The target was an archaeal Lrp/AsnC family transcriptional regulator, possibly just one domain of it: MITCYVLINVESKHEEQVFKELYALKEVEGIQEVFGQYDIIIKTSAENITTLRKQVIEKIRGVRGVLHSTTLITAEGGR

The starting nanobody, numbered sequentially along the chain, was: QVQLQESGGGLVQPGGSLRLSCAASGFTVSTFQMGWFRQAPGKEREFVAASGGYGGATNYADSVKGRFTISTDNAKNTVYLQMNSLNSGDTAVYYCAASPFILIRPEDAKLYDYWGQGTQVTVSS

Predicted complex (target, then binder):
Amino acid sequence: MITCYVLINVESKHEEQVFKELYALKEVEGIQEVFGQYDIIIKTSAENITTLRKQVIEKIRGVRGVLHSTTLITAEGGR
Amino acid sequence: QVQLQESGGGLVQPGGSLRLSCAASGFTVSTFQMGWFRQAPGKEREFVAASGGYGGATNYADSVKGRFTISTDNAKNTVYLQMNSLNSGDTAVYYCAASPFILIRPEDAKLYDYWGQGTQVTVSS
């Protein structure tokens, strides 16, 4: 299993709707609102990087109001 | 540094009550998903209760619903598990767990990032 964090920017006035839709995705293991350069951070996992990118890109980009997403793959041991 | 310290375990008669405490340091309990798990000898760790979910949701295992209550004291940065109507099936080491994320599956122990050392609860006749 490969764990990653997805950093998300949300279109203004869509914050609650985007959060709810992302929370409903089975691929999302954890979700948190954040302040700063990004608006939401997601924790997710998959068997391999190819599956992870397909799952994350397809599902997250399908949520109306997501402006940008950046995926960070964890280093070994989650450091 | 995140740390969790359980306390309040002990020996209790069937039908009795105990309150477990989980004192947290390095984070504010109200901003984390908090969970209680337990493990009896020779068995898999099982979910008991969770708080801090979406919308402030709490969750309970079916086996403890109506008997156990999870709560928090933000002033003491402590999470409690009030256990009532205890029976022999409740005998286990109880663990406190925490995640900085709102977990979609709070019953899944593998999703929690931080764990305490555990406190023993023994229900004996």

All structures and binding effects described here were computed, so however plausible they look, they remain unmeasured predictions.

The first candidate carried I102E and L111D in CDR3, and its predicted association with the target was disfavored relative to the starting sequence. Both substitutions exchanged a hydrophobic side chain for an acid. Neither design settled into a reliable pose, so no contacts could explain the difference.

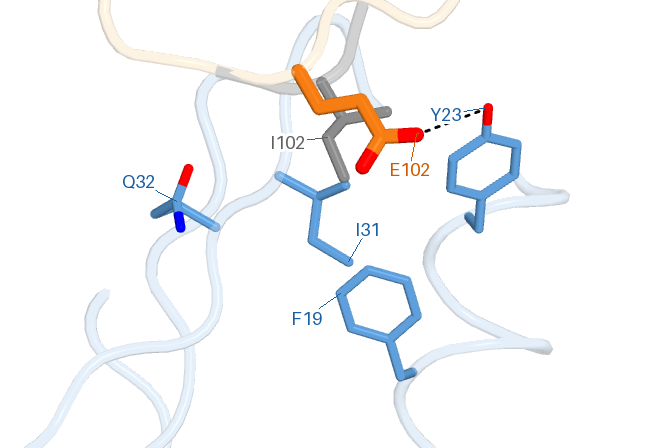
I102E is shown with target F19, Y23, I31 and Q32, with the old side chain gray, the new one orange and target residues blue. Throughout, dashed lines are the polar contacts of just the one model drawn; the text goes by what most predictions agree on, which may be fewer bonds.

Against the unchanged parent sequence, the P100N variant lost on predicted affinity. Asparagine would allow this part of CDR3 more flexibility than proline, but the binder's placement stayed uncertain and the cause was unclear.

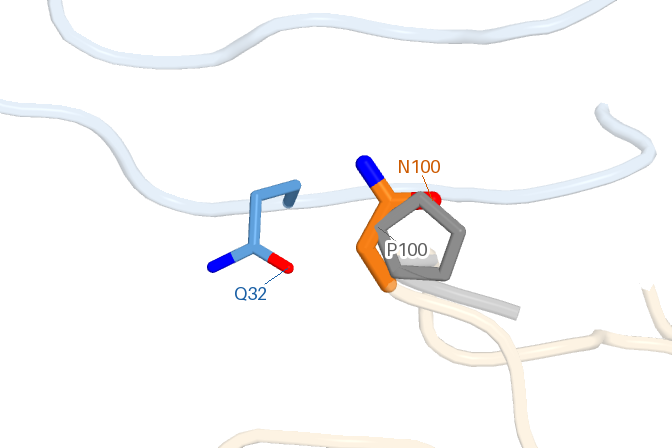
P100N is shown beside target Q32.

The P100F variant was predicted to perform better than the parent sequence. A credible pose emerged, with F100 resting against Q32 on a target strand and hydrogen bonding to it through the backbone. Since asparagine had not helped, the gain probably owed more to the broad aromatic ring than to simply removing proline. P100F was carried forward.

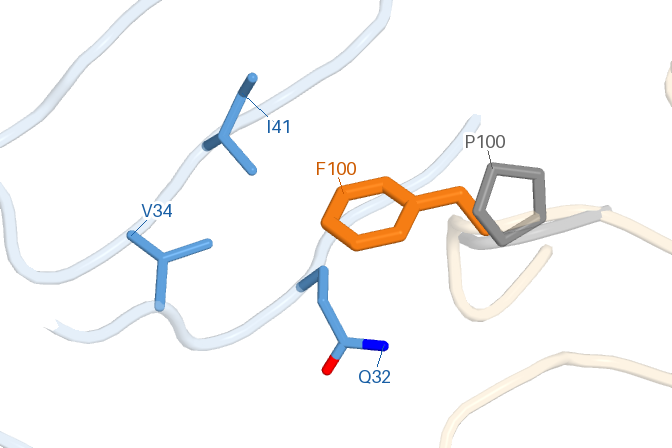
P100F is shown with target Q32, V34 and I41.

Relative to this new parent sequence, F101L with L111V made the nanobody a much poorer predicted binder. F101 had nestled among target Y5, G30, I31, I41 and K43, while L111 lay against target E29. The variant had no dependable pose. Leucine may have covered that patch of sheet less well than a flat ring, although L111V could also have contributed.

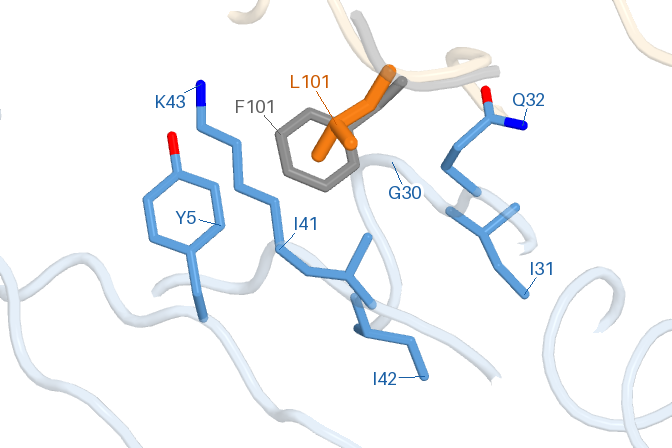
F101L is shown with target Y5, G30, I31, I41 and K43.

With Y54I in CDR2 and F100S, F101R and I104R in CDR3, the complex was expected to form far less readily. In the parent sequence, Y54 had leaned on target helix residues F19 and Y23, and I104 had met target K26, V28 and E29. Removing the aromatic rings at 54, 100 and 101 together plausibly cost the binder its defined pose, but no single substitution could be blamed.

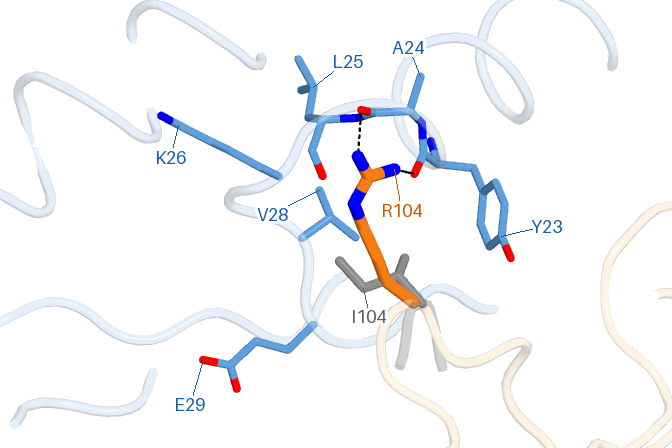
I104R is shown with target Y23, A24, L25, K26, V28 and E29.

For the candidate combining F32Y, G55W, G56W and I104R, modelled association was favored over the parent sequence. R104 kept the main-chain hydrogen bond with target E29 and added bonds to the backbone of target A24 and L25. Arginine suits such a spot, since a helix end typically exposes carbonyl oxygens. In CDR2, W55 gained contact with target K20, while Y54 lost target Y23. Binder Y32 and W56 made no consistent contact. R104 and W55 were thus the likeliest contributors, though neither was tested alone, and all four substitutions were kept.

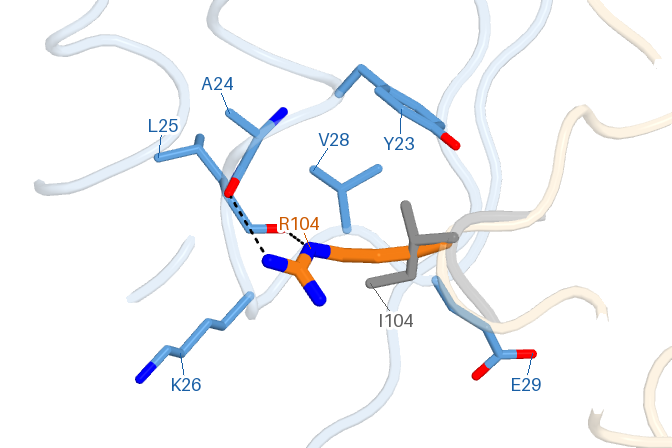
I104R is shown beside target Y23, A24, L25, K26, V28 and E29.

The candidate with Y54F, F100H, F101Y and L103D lost heavily on predicted affinity. No trustworthy pose remained, whereas the parent sequence had Y54 against target E16 and F19, and L103 bonded through the backbone to target Y23. Positions 54, 100 and 101 stayed aromatic, so the added polarity in CDR3 was one possible cause.

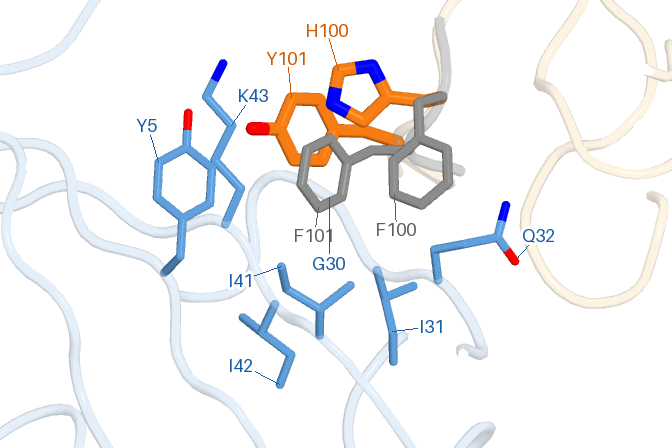
F101Y and F100H are overlaid on the earlier pose, near target Y5, G30, I31, Q32, I41 and K43.

The I102E and L103A variant performed far worse than the parent sequence in the calculations. I102 had packed against target Y23 and I31 and paired its main chain with I31, much as neighboring strands do. Glutamate would put a charge against that hydrophobic surface, which may explain why the pose was lost, although the shortening of L103 could also have mattered.

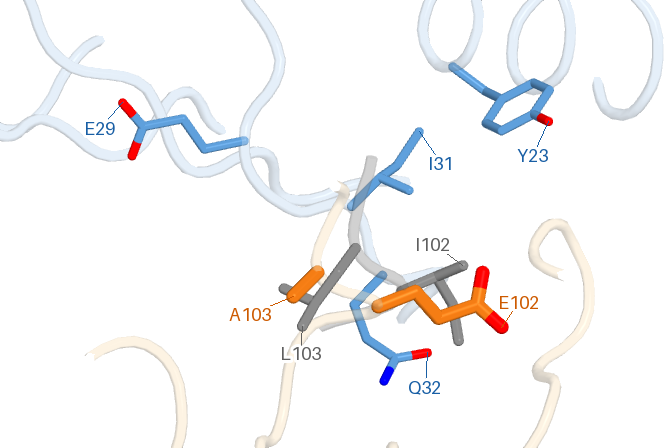
I102E and L103A are shown with target Y23, E29, I31 and Q32.

Together, F101Q, L103F, R104T and L111V made the nanobody a much weaker predicted binder, again without a convincing pose. Glutamine offered no ring for the patch around target Y5 and I41, and threonine was probably too short to reach the target backbone at A24 and L25. The individual effects could not be separated.

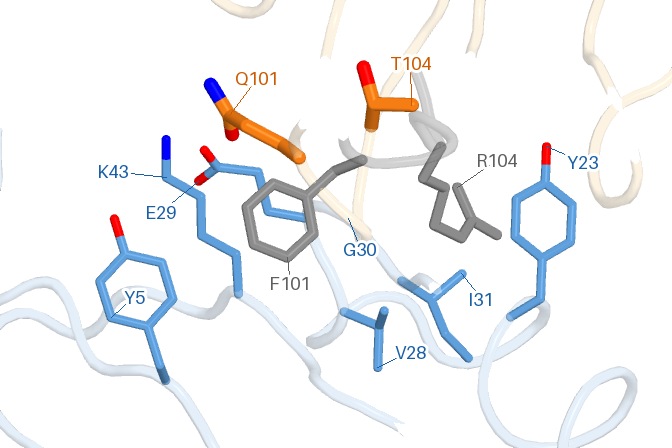
F101Q and R104T are overlaid on the earlier pose, near target Y5, Y23, V28, E29, I31 and K43.

With W56G and L111K, the complex was predicted to form more readily. The restored G56 only grazed target Y23, and K111 only brushed target E29, where leucine had packed. The gains appeared elsewhere: W55 now lay against target E16 and hydrogen bonded to target E33, and F100 reached target I41. Removing a bulky neighbor may have let W55 settle, and lysine may have suited the acidic E29, though no salt bridge was seen. This candidate became the parent sequence.

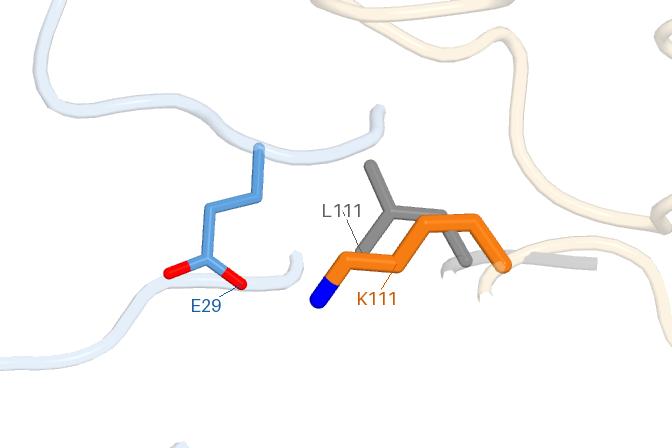
L111K is shown beside target E29.

For the binder carrying W55D, F100P, R104I and K111R, computed association was strongly disfavored. No reliable pose was found. Aspartate replaced a tryptophan that had sat against target E16, F19 and E33, where a negative charge would likely be repelled. The reversions also removed the F100 ring and the arginine that had bonded to the backbone of target Y23, A24 and L25.

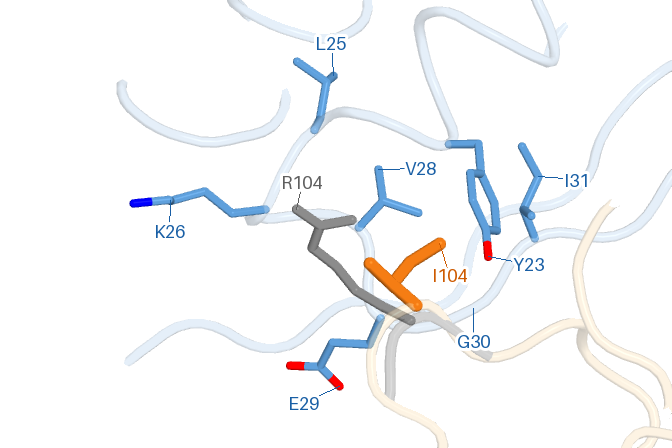
R104I is shown with target Y23, L25, K26, V28 and E29.

The F101I variant lost by a wide margin on predicted affinity. This substitution alone left the binder without a well-defined pose, giving direct evidence that position 101 mattered. Isoleucine is hydrophobic too, so the patch formed by target Y5, G30, I31, I41 and K43 apparently needed the size and flat shape of phenylalanine.

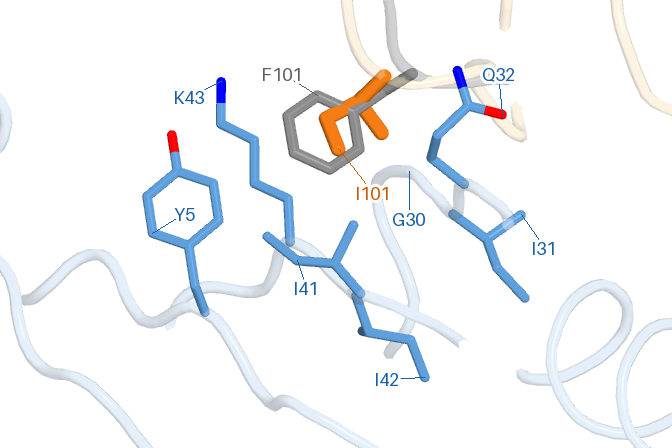
F101I is shown with target Y5, G30, I31, I41 and K43.

The candidate with T31M, F100Y, L103Y and R104K was predicted to perform far worse than the parent sequence. It kept a pose and even made new contacts: M31 in CDR1 met target E33 and F35, and Y103 hydrogen bonded to target K43. However, Y100 lost target I41, I102 lost its packing on target I31, and position 103 lost its bond to target Y23. K104 also made a sparser set of backbone bonds than arginine, missing target A24. The new contacts apparently did not compensate for the disturbed CDR3 fit.

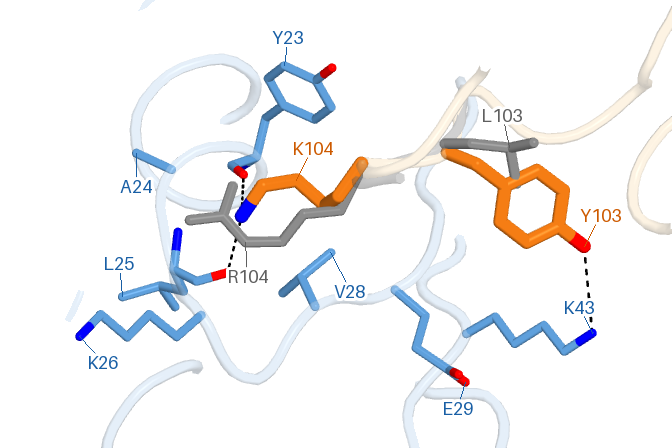
R104K and L103Y are shown with target Y23, A24, L25, K26, E29 and K43.

Combining Y32R, A57G, F100Y and F101Y made the nanobody a far poorer binder in the model. Binder positions 32 and 57 had only marginal contacts to begin with. Both new tyrosines kept most of their predecessors' contacts, but neither reached target I41. Their hydroxyls may have been awkward beside that nonpolar side chain, although neither was tested in isolation.

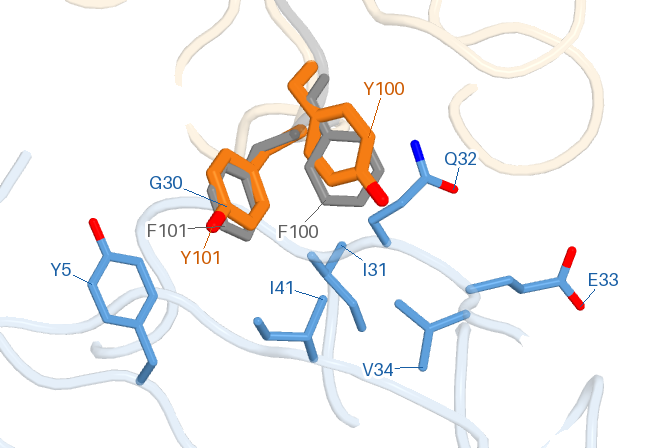
F101Y and F100Y are shown with target Y5, G30, I31, Q32 and I41.

With W55G, F100V, F101G and R104V, the complex was expected to form much less readily. Each substitution shrank a large interface side chain, taking away surface that had covered the target's helix, sheet and connecting loop. That probably explained why no credible pose remained.

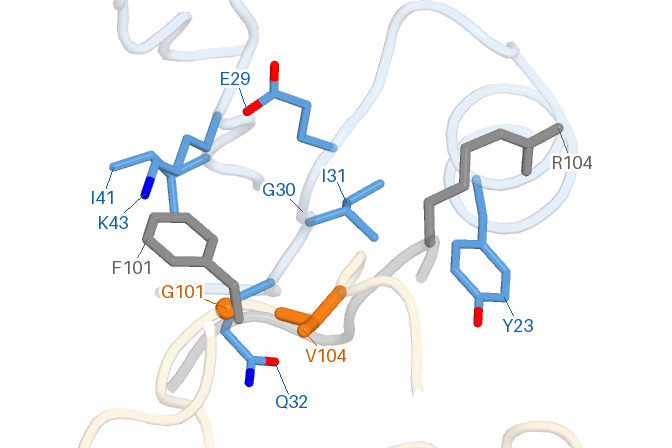
R104V and F101G are overlaid on the earlier pose, near target Y23, E29, G30, I31, I41 and K43.

For the binder carrying only F100V, predicted association was disfavored relative to the parent sequence. Valine preserved the backbone hydrogen bond to target Q32 but no longer packed against Q32 or I41. This suggested that the phenylalanine ring contributed in its own right, though replacing it cost less than F101I had.

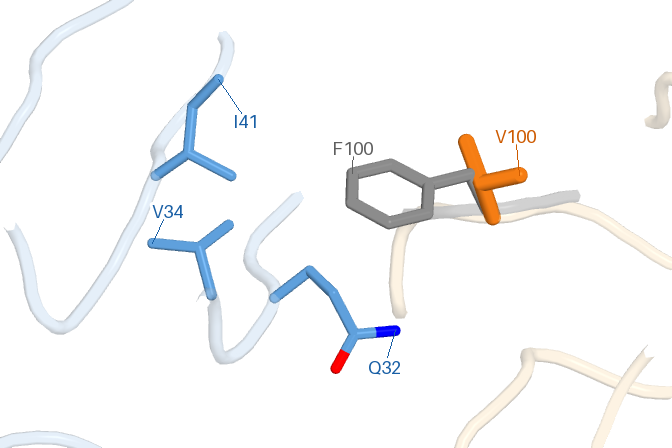
F100V is shown with target Q32, V34 and I41.

The W55K, A57L, F101L and R104I variant lost badly on predicted affinity. K55 formed a salt bridge with target E16 but sat near the like-charged target K20, while L57 and Y54 gained packing on target Y23 and F19, respectively. In CDR3, L101 retained only target G30 and K43, and I104 kept its main-chain bond with target E29 but lost the bonds to the helix end. F100 also lost target I41, and L103 its bond to target Y23. These losses seemed to outweigh the CDR2 gains.

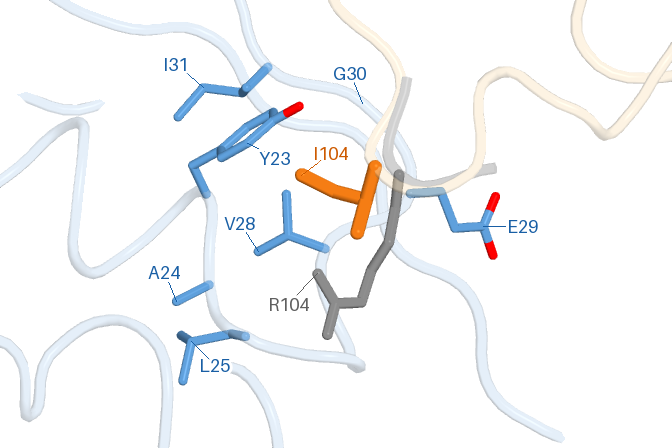
R104I is shown with target Y23, A24, L25, V28 and E29.

The best design overall carried F32Y, G55W, P100F, I104R and L111K, and was predicted to bind far better than the starting nanobody, with a confidently modelled interface: QVQLQESGGGLVQPGGSLRLSCAASGFTVSTYQMGWFRQAPGKEREFVAASGGYWGATNYADSVKGRFTISTDNAKNTVYLQMNSLNSGDTAVYYCAASFFILRRPEDAKKYDYWGQGTQVTVSS

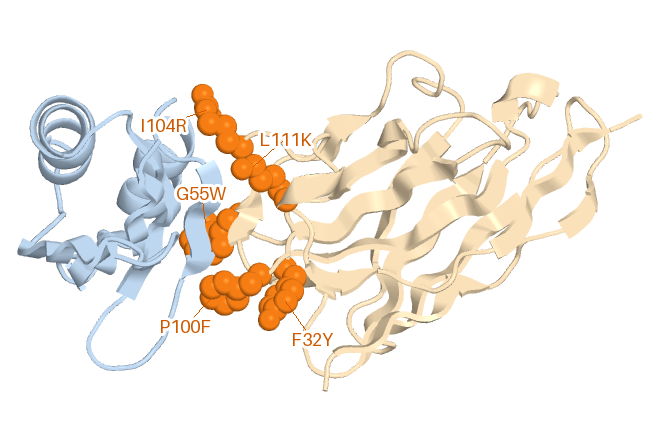
The final complex is shown with the target pale blue, the binder pale orange and the side chains that differ from the start as orange spheres.

The predictions favored a binder whose CDR3 ran along the target's E29 to Q32 strand, held by backbone hydrogen bonds from positions 100, 102 and 104, with binder T31 also bonding to target Q32. Single substitutions gave the firmest support to phenylalanine at 101, covering the patch around target Y5 and I41, and at 100, against target Q32 and I41. Combined substitutions suggested keeping hydrophobic I102 against target Y23 and I31, L103 beside it, R104 reaching the backbone of target Y23 to L25, and W55 against target E16, F19 and E33.

The changes to avoid were smaller or more polar side chains at 100 and 101, probably including tyrosine, and perhaps acids at 55, 102 or 103. Extra contacts elsewhere did not rescue predicted binding once the central CDR3 fit had been weakened.